Nanobody recognition of a CGNR zinc finger protein

A proline in a loop between two helices marked the site on the target, a CGNR zinc finger domain-containing protein from Actinomadura. Around it lay glutamates, arginines and nonpolar patches, against which a nanobody was mutated. All structures here were models, and all effects on binding were computed estimates that no experiment has checked.

Target: MAAAVALVNATTSTGGDDSADALRRLLRDNQFFWQEFDPRDAGDFRRWGRTLRPFFEMPGIEAAMALLNSLMLEIPMHPHLAEHEPHGLHMHYAPPSSGLPHRFRATTLMNLAELVVEHGLTRTGVCAADGCDRVYADTSRAGRRRFCSDACANRTNVAAFRARHRS

Starting nanobody: QVQLQESGGGLVQAGGSLRLSCAGSGRTSGIRTMAWFRQAPGKEREFVSSIHLRYGIPVYRDSVKGRFTIARDNAANAVYLQMNSLKPEDTAVYYCAAVDRSRGKRYWGQGTQVTVSS

Predicted structure:
């Protein structure tokens, strides 16, 4: 889940860093096989970020489901069990022998689909702060996040306080 | 405030076509997605199609996929829904909607009637 949000923000949000080096760090920080990252694949990751962005801006759950279902049909998917030490048994979604960009696409797509199954759209969105276009996903137990960061939350609280005291 | 104006509805025989238009005016800079919903008598409003205004990615409900095409015109602040191979089941009031990214608000038009006779 964090990987999808990180990619969308790096590639589609104001001030995002989608350089090859930034994408490699993104993969490392999200426990993908970052050592396999080829800088020539950076365009694939940028395109995927743009493809996922609309999910966070959908008018409702029917639209979000239609987008995700369409993507599951369009990209090659081959769900299978895999076992890698030390991680044990887990699901892979990309066809066997898929390169890193496609393994990332398949995994992040399925992670978004799983979040929708569990919580609908209540855990995702665009940051509520004025002027911010970053997206967020809240996998915490409380599920009350509406901002991409504490800085944006604080900026919004200060603005609301000032608006109340102008009248 | 965003104002949405639908047009292009009417009466058509099954198998026919209609093109709906939705023009947006007002403070449109925060609008990232525009969509069509419809509501048949006695039923809840349902999603038909959406298009992302920046990336142009269309989305369709399954029952209209292949028959309906959504398109946008950035210069006109407008979206269109080309409806082909119309069926009596498509009879509804069609509403344009716009999604404001910064506030989670949705804006609605007043609707346009589409009637498909058998």
């Amino acid at each position: 889940m964090a990987a999808a949000v990180a990619l969308v923000n790096a590639t589609t949000s104001t001030g995002g860093d989608d350089s090859a080096d930034a994408l490699r760090r993104l993969l490392r920080d999200n426990q993908f096989f970052w050592q396999e990252f080829d800088p020539r694949d950076a365009g694939d990751f940028r395109r995927w970020g743009r493809t996922l962005r609309p999910f966070f801006e959908m008018p409702g759950i029917e639209a979000a489901m239609a987008l995700l279902n369409s993507l599951m049909l369009e990209i090659p998917m081959h769900p299978h069990l895999a076992e890698h030490e030390p991680h044990g048994l887990h699901m892979h979604y990309a066809p066997p022998s898929s390169g890193l960009p496609h393994r990332f696409r398949a995994t992040t797509l399925m992670n978004l689909a799983e979040l929708v199954v569990e919580h609908g759209l209540t855990r995702t969105g665009v940051c509520a702060a004025d002027g911010c276009d970053r997206v967020y996903a809240d996998t915490s137990r409380a599920g009350r996040r509406r901002f991409c960061s504490d800085a944006c939350a604080n900026r919004t609280n200060v603005a609301a306080f000032r608006a109340r005291h102008r009248s | 405030q965003v104002q949405l104006q639908e047009s292009g509805g009417g009466l058509v025989q099954a198998g026919g076509s209609l093109r709906l238009s939705c023009a947006g005016s007002g403070r449109t800079s925060g609008i990232r997605t525009m969509a069509w919903f419809r509501q048949a008598p006695g039923k809840e409003r349902e999603f038909v199609s959406s298009i992302h205004l920046r990336y142009g990615i269309p989305v369709y409900r399954d029952s209209v996929k292949g028959r309906f095409t959504i398109a946008r015109d950035n210069a006109a602040n407008a979206v269109y829904l080309q409806m082909n191979s119309l069926k009596p089941e498509d009879t509804a009031v069609y509403y344009c909607a716009a999604v404001d990214r910064s506030r989670g608000k949705r804006y609605w038009g007043q609707g346009t009637q589409v009637t498909v006779s058998s």

Residues are numbered sequentially along each chain, without an antibody numbering scheme. In the starting model, nanobody A35, F37, V99 and R106 surrounded the target's proline, P59. Nanobody T33 and H52 hydrogen-bonded to target E57, while F47 and R61 engaged target E62. Each mutant was built from, and compared with, the best design so far.

1. A35F, in CDR1, was predicted to destabilize the complex severely. The alanine had rested against target P59, whereas the phenylalanine mutant could not be placed reliably on the target. A space suited to a methyl group probably had no room for a ring. Alanine was kept.

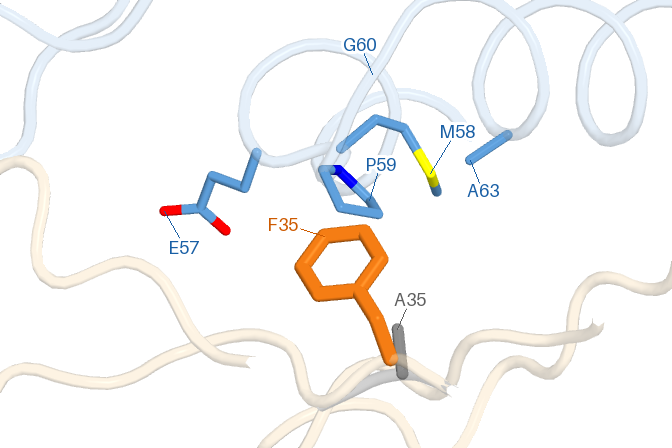
A35F overlaid on the earlier pose near target M58, P59 and A63, with the old side chain gray, the new one orange and target residues blue. In every panel, a dashed line is a polar contact in that particular model; a bond that most other predictions lack is treated as absent in the text.

2. Y55H, in CDR2, gave a much poorer predicted binder. The tyrosine had lain against target T12, R50 and R53, but with histidine no dependable binding mode emerged. The smaller, more polar ring may have been a poor partner for the hydrocarbon portions of those residues. The mutation was discarded.

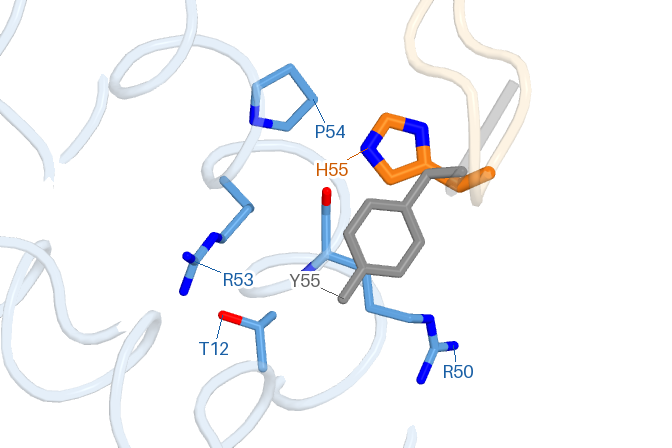
Y55H overlaid on the earlier pose beside target T12, R50, R53 and P54.

3. Y55F was predicted to be beneficial. Phenylalanine kept the same contacts with target T12, R50 and R53, even as nanobody R54 came near the like charge of R53. The hydroxyl was apparently dispensable, and removing it may have lowered the cost of taking this side chain out of water. This became the best design so far.

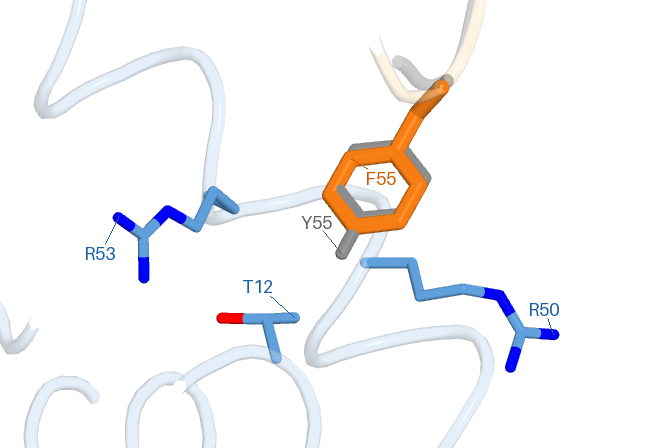
Y55F with target T12, R50 and R53.

4. G104N, in CDR3, was predicted to be neutral. Neither residue touched the target consistently, which probably explained the tolerance. Nearby, nanobody R101 gained a hydrogen bond to the backbone of target T124 and nanobody S102 met target V126, without evident benefit. Glycine stayed.

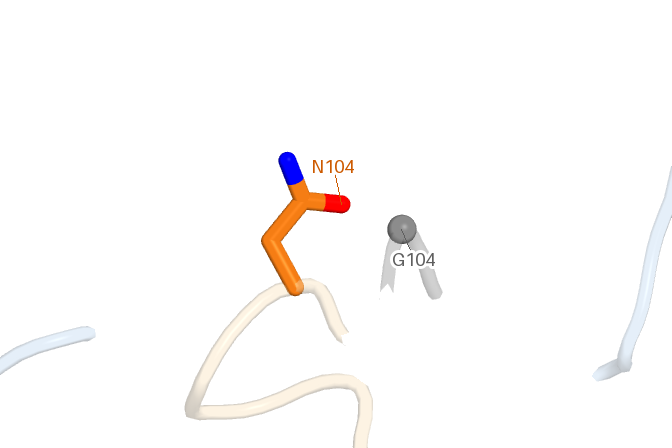
G104N, with no target residue close enough to be drawn.

5. F55K, I57W and R103L together were strongly disfavored by the calculation. Beforehand, nanobody F55 had contacted target T12, R50 and R53, and I57 had covered target T51 and P54. Nanobody R103 had hydrogen-bonded to the target backbone at F55, M58 and T124. The mutant had no convincing placement. Positive charge near arginines, added bulk and lost hydrogen bonds were all plausible causes, but could not be separated. None of the mutations was kept.

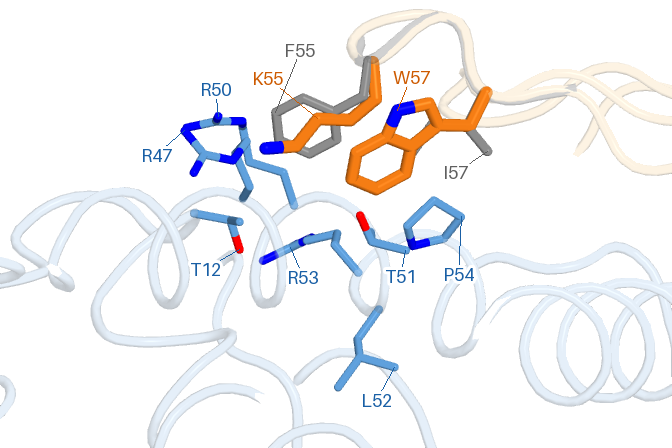
F55K and I57W overlaid on the earlier pose near target T12, R50, T51, R53 and P54.

6. S50G, in CDR2, was predicted to be deleterious. Serine had only grazed target M58, and glycine made no persistent contact. Nanobody F37 and R106 lost their packing against target P59, although T33 gained some. The serine may have helped to position its neighbors around the proline, and it was retained.

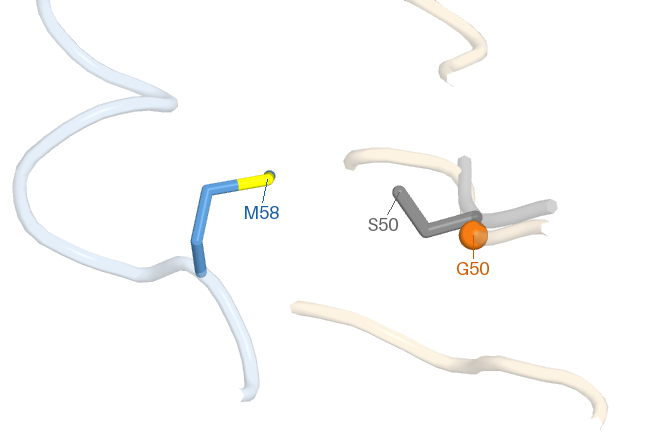
S50G beside target M58.

7. R106I, in CDR3, was predicted to stabilize the complex. Arginine had both lain against target P59 and hydrogen-bonded to its backbone; isoleucine kept only the packing. A compact hydrocarbon side chain plausibly suited the proline ring better than a long, charged one. Nanobody R101 also gained hydrogen bonds to the backbone of target F56, M58 and T124, and nanobody R54 was no longer close to target R53. The mutation was carried forward.

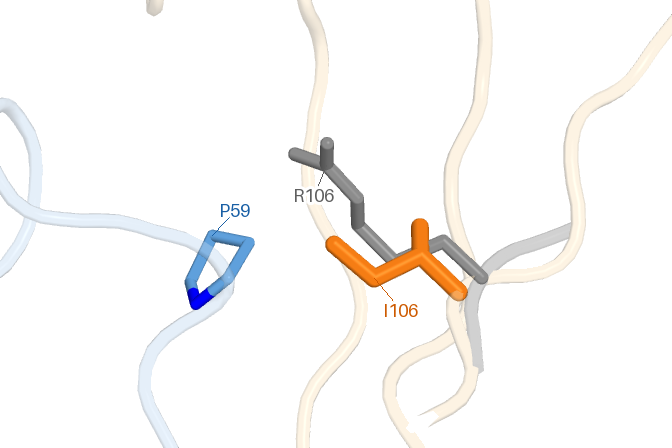
R106I against target P59.

8. R32G, in CDR1, left predicted binding essentially unchanged. Arginine had leaned on target E57, which glycine scarcely reached, so that contact seemed to be worth little. Nanobody R101 also lost its three recently acquired hydrogen bonds, a reason for caution in crediting them with the previous gain. The best design so far kept its arginine.

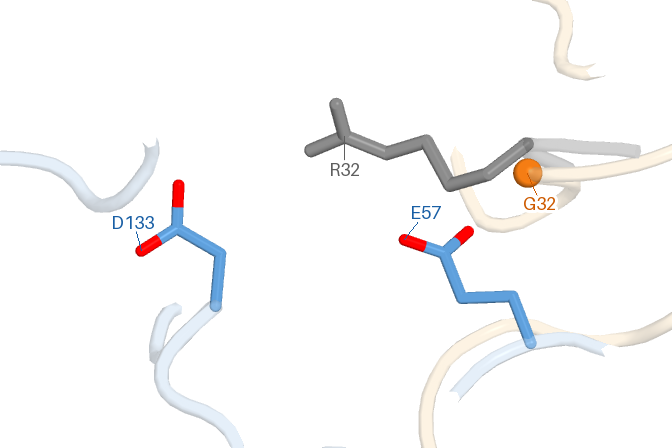
R32G near target E57 and D133.

9. V59K, V99Y and I106L in combination were predicted to be highly deleterious. Nanobody V59 had covered target A66 and L67, while V99 and I106 had adjoined target P59. No trustworthy model of the mutant complex was obtained. Lysine on a nonpolar patch or crowding at the proline could have been responsible, though no single mutation could be blamed. All three were dropped.

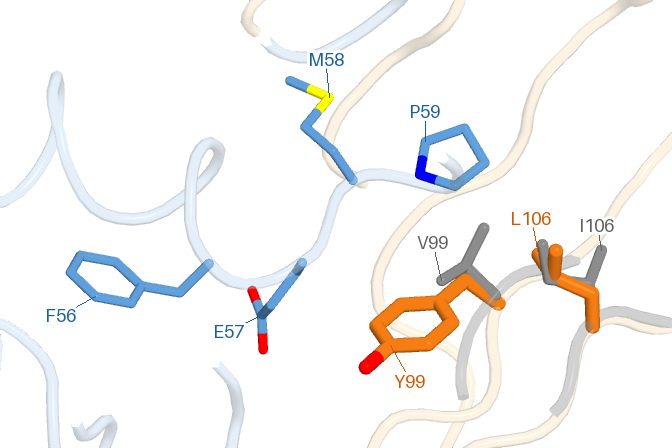
V99Y and I106L overlaid on the earlier pose near target F56, E57, M58 and P59.

10. V99F, in CDR3, produced a poorer predicted binder. Valine had touched only target P59, whereas phenylalanine spread across E57, M58 and P59. At the same time, nanobody R101 lost its hydrogen bonds to the backbone of target F56 and M58. The larger ring perhaps disturbed the fit of CDR3 against this loop, and valine remained.

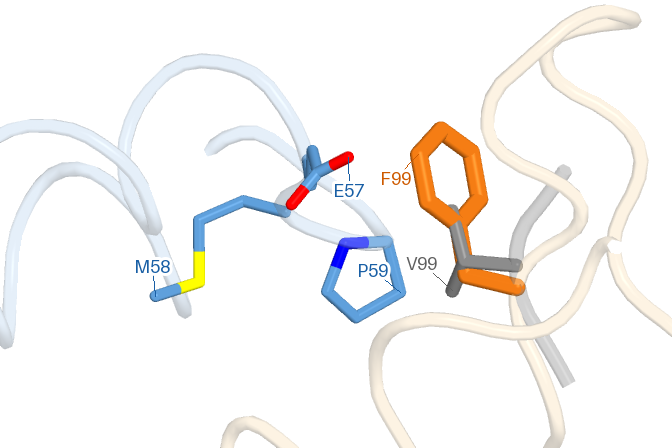
V99F with target E57, M58 and P59.

11. R32N, S50E and F55T were jointly predicted to destabilize the complex greatly. The original residues had met, respectively, target E57, the edge of M58, and the patch formed by T12, R50 and R53. The mutant's position on the target was uncertain. A carboxylate beside methionine and a small polar residue at position 55 were both possible liabilities, and the set was rejected.

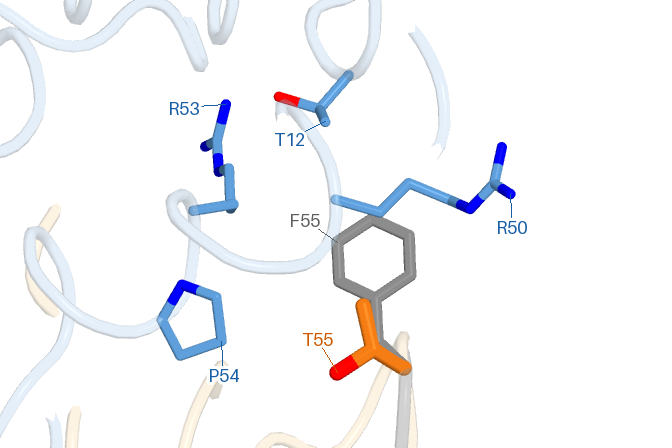
F55T overlaid on the earlier pose beside target T12, R50, R53 and P54.

12. I106F was disfavored by the calculation. Like isoleucine, phenylalanine lay against target P59. Nanobody F47 and S50 now reached the proline as well, and H52 added packing against target E57. These extra contacts did not explain the setback; the flat ring may simply have fitted less well than a branched chain. Isoleucine was retained.

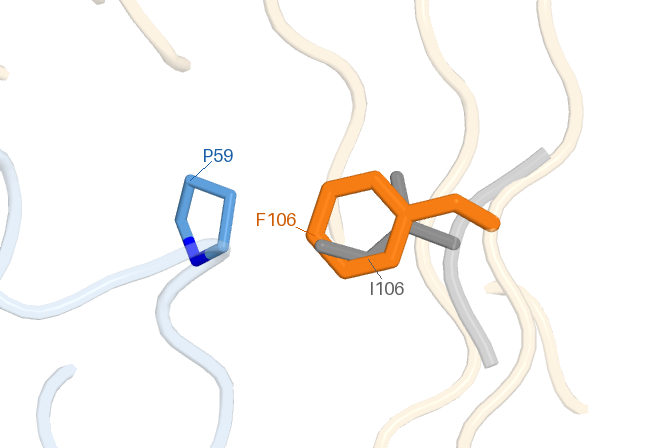
I106F against target P59.

13. T33E, F55Y and V99I together made a far poorer predicted binder. Nanobody T33 had hydrogen-bonded to the backbone of target E57, and glutamate replaced that bond with two negative charges in close proximity. Positions 55 and 99 kept their partners, and a new salt bridge between nanobody R32 and target D133 did not compensate. Repulsion was a likely contributor, but F55Y also reversed an earlier gain, and the effect of V99I was unknown. None was adopted.

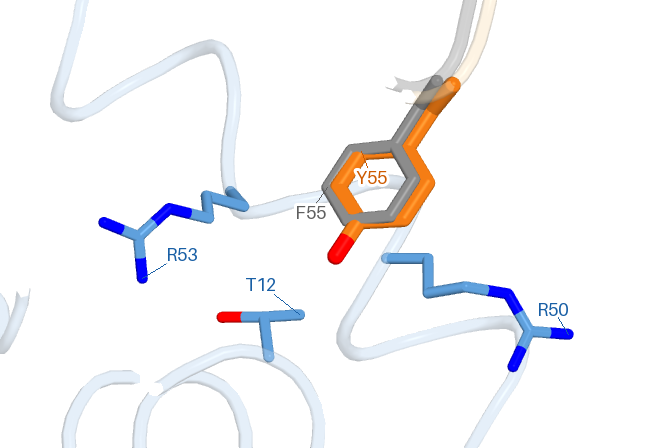
F55Y with target T12, R50 and R53.

14. R32G, F55I and R101K together were favored by the calculation. Glycine again made only a glancing contact with target E57. Isoleucine at 55 kept target R50 but exchanged T12 and R53 for P54. Lysine at 101 still touched target E57 and V126, added G125, and preserved the hydrogen bond to the M58 backbone while giving up those to F56 and T124. Nanobody H52 gained packing against target E57, and nanobody R54 again approached target R53. Since R32G alone had been neutral in the model, the gain probably involved position 55, position 101 or both. All three mutations entered the best design so far.

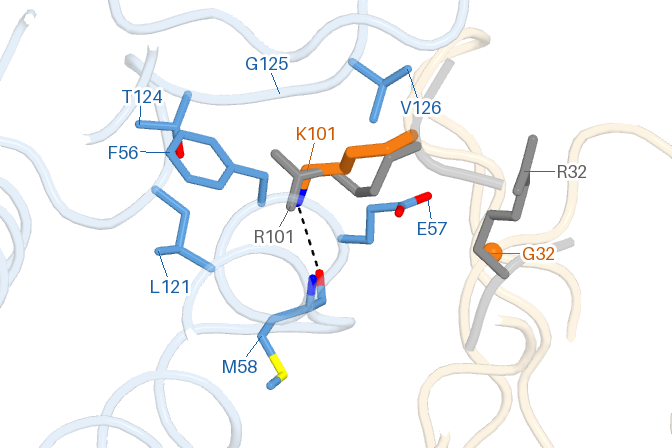
R101K and R32G near target E57, M58, T124, G125 and V126.

15. K101Y was predicted to be severely deleterious. Lysine had lain among target E57, G125 and V126 and bonded to the M58 backbone. In the mutant, the nanobody adopted a different orientation, with tyrosine against target T51, L67 and L71. This suggested that the original site needed a slender, positively charged side chain, so lysine was kept.

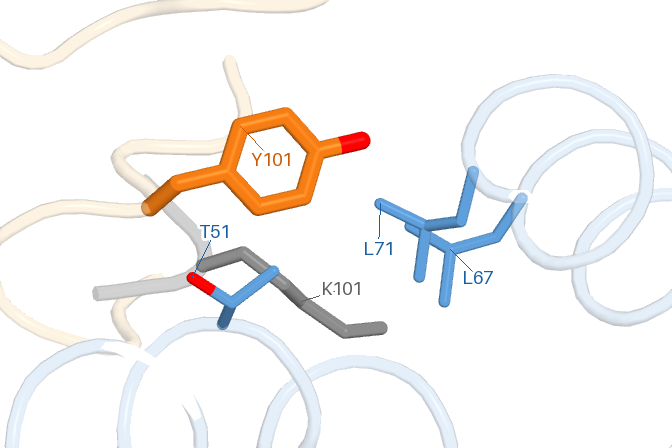
K101Y with target T51, L67 and L71, the earlier nanobody superimposed on the new pose.

16. S50D was heavily disfavored by the calculation. Serine had just brushed target M58, and with aspartate no well-defined complex was found. Burying a carboxylate beside this largely nonpolar loop was probably costly, which would also fit the result for the mutant containing S50E. Serine stayed.

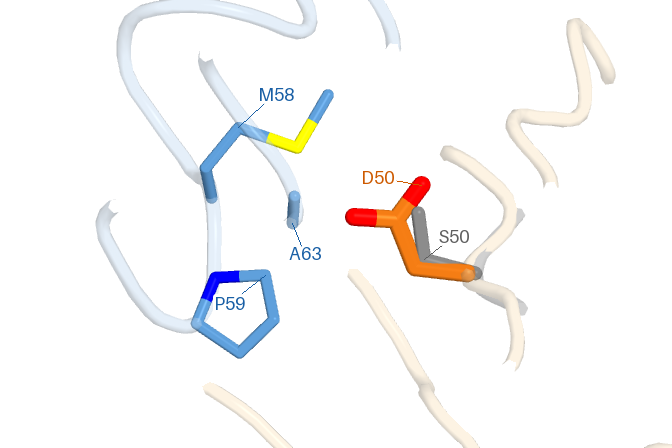
S50D overlaid on the earlier pose near target M58, P59 and A63.

The best design overall was mutant 14, which differed from the start by R32G, Y55I, R101K and R106I. It was a far better predicted binder than the starting nanobody, and its interface was modeled with confidence.

Final nanobody: QVQLQESGGGLVQAGGSLRLSCAGSGRTSGIGTMAWFRQAPGKEREFVSSIHLRIGIPVYRDSVKGRFTIARDNAANAVYLQMNSLKPEDTAVYYCAAVDKSRGKIYWGQGTQVTVSS

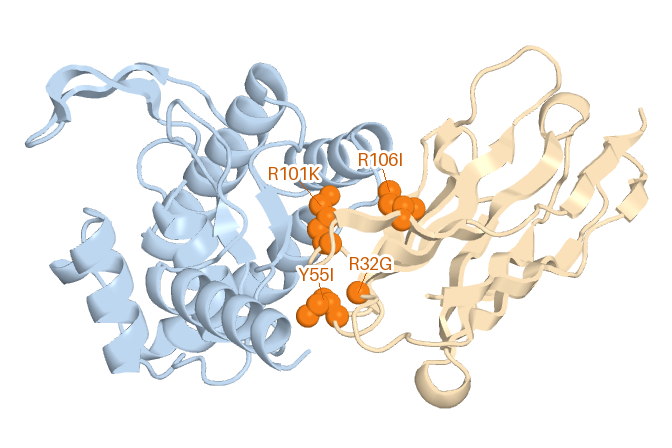
The whole final complex, with the target pale blue, the nanobody pale orange and the side chains that differ from the start as orange spheres.

The predictions favored a close-fitting, nonpolar surround for target P59, supplied by nanobody A35, F37, V99 and I106, with a small, uncharged serine at 50. They favored a hydrophobic residue, phenylalanine or isoleucine, at nanobody position 55 beside target R50, and a flexible cation at 101 between target E57 and V126. The interface also rested on nanobody T33 and H52 bonding to target E57, F47 and R61 engaging target E62, and I57 and V59 covering nonpolar patches on the helices, although none of these was varied alone. Glycine sufficed at nanobody position 32, and 104 tolerated asparagine. The substitutions to avoid, by these predictions, were aromatic rings at 35, 99, 101 or 106, histidine at 55, glycine or an acid at 50, and probably an acid at 33, next to target E57.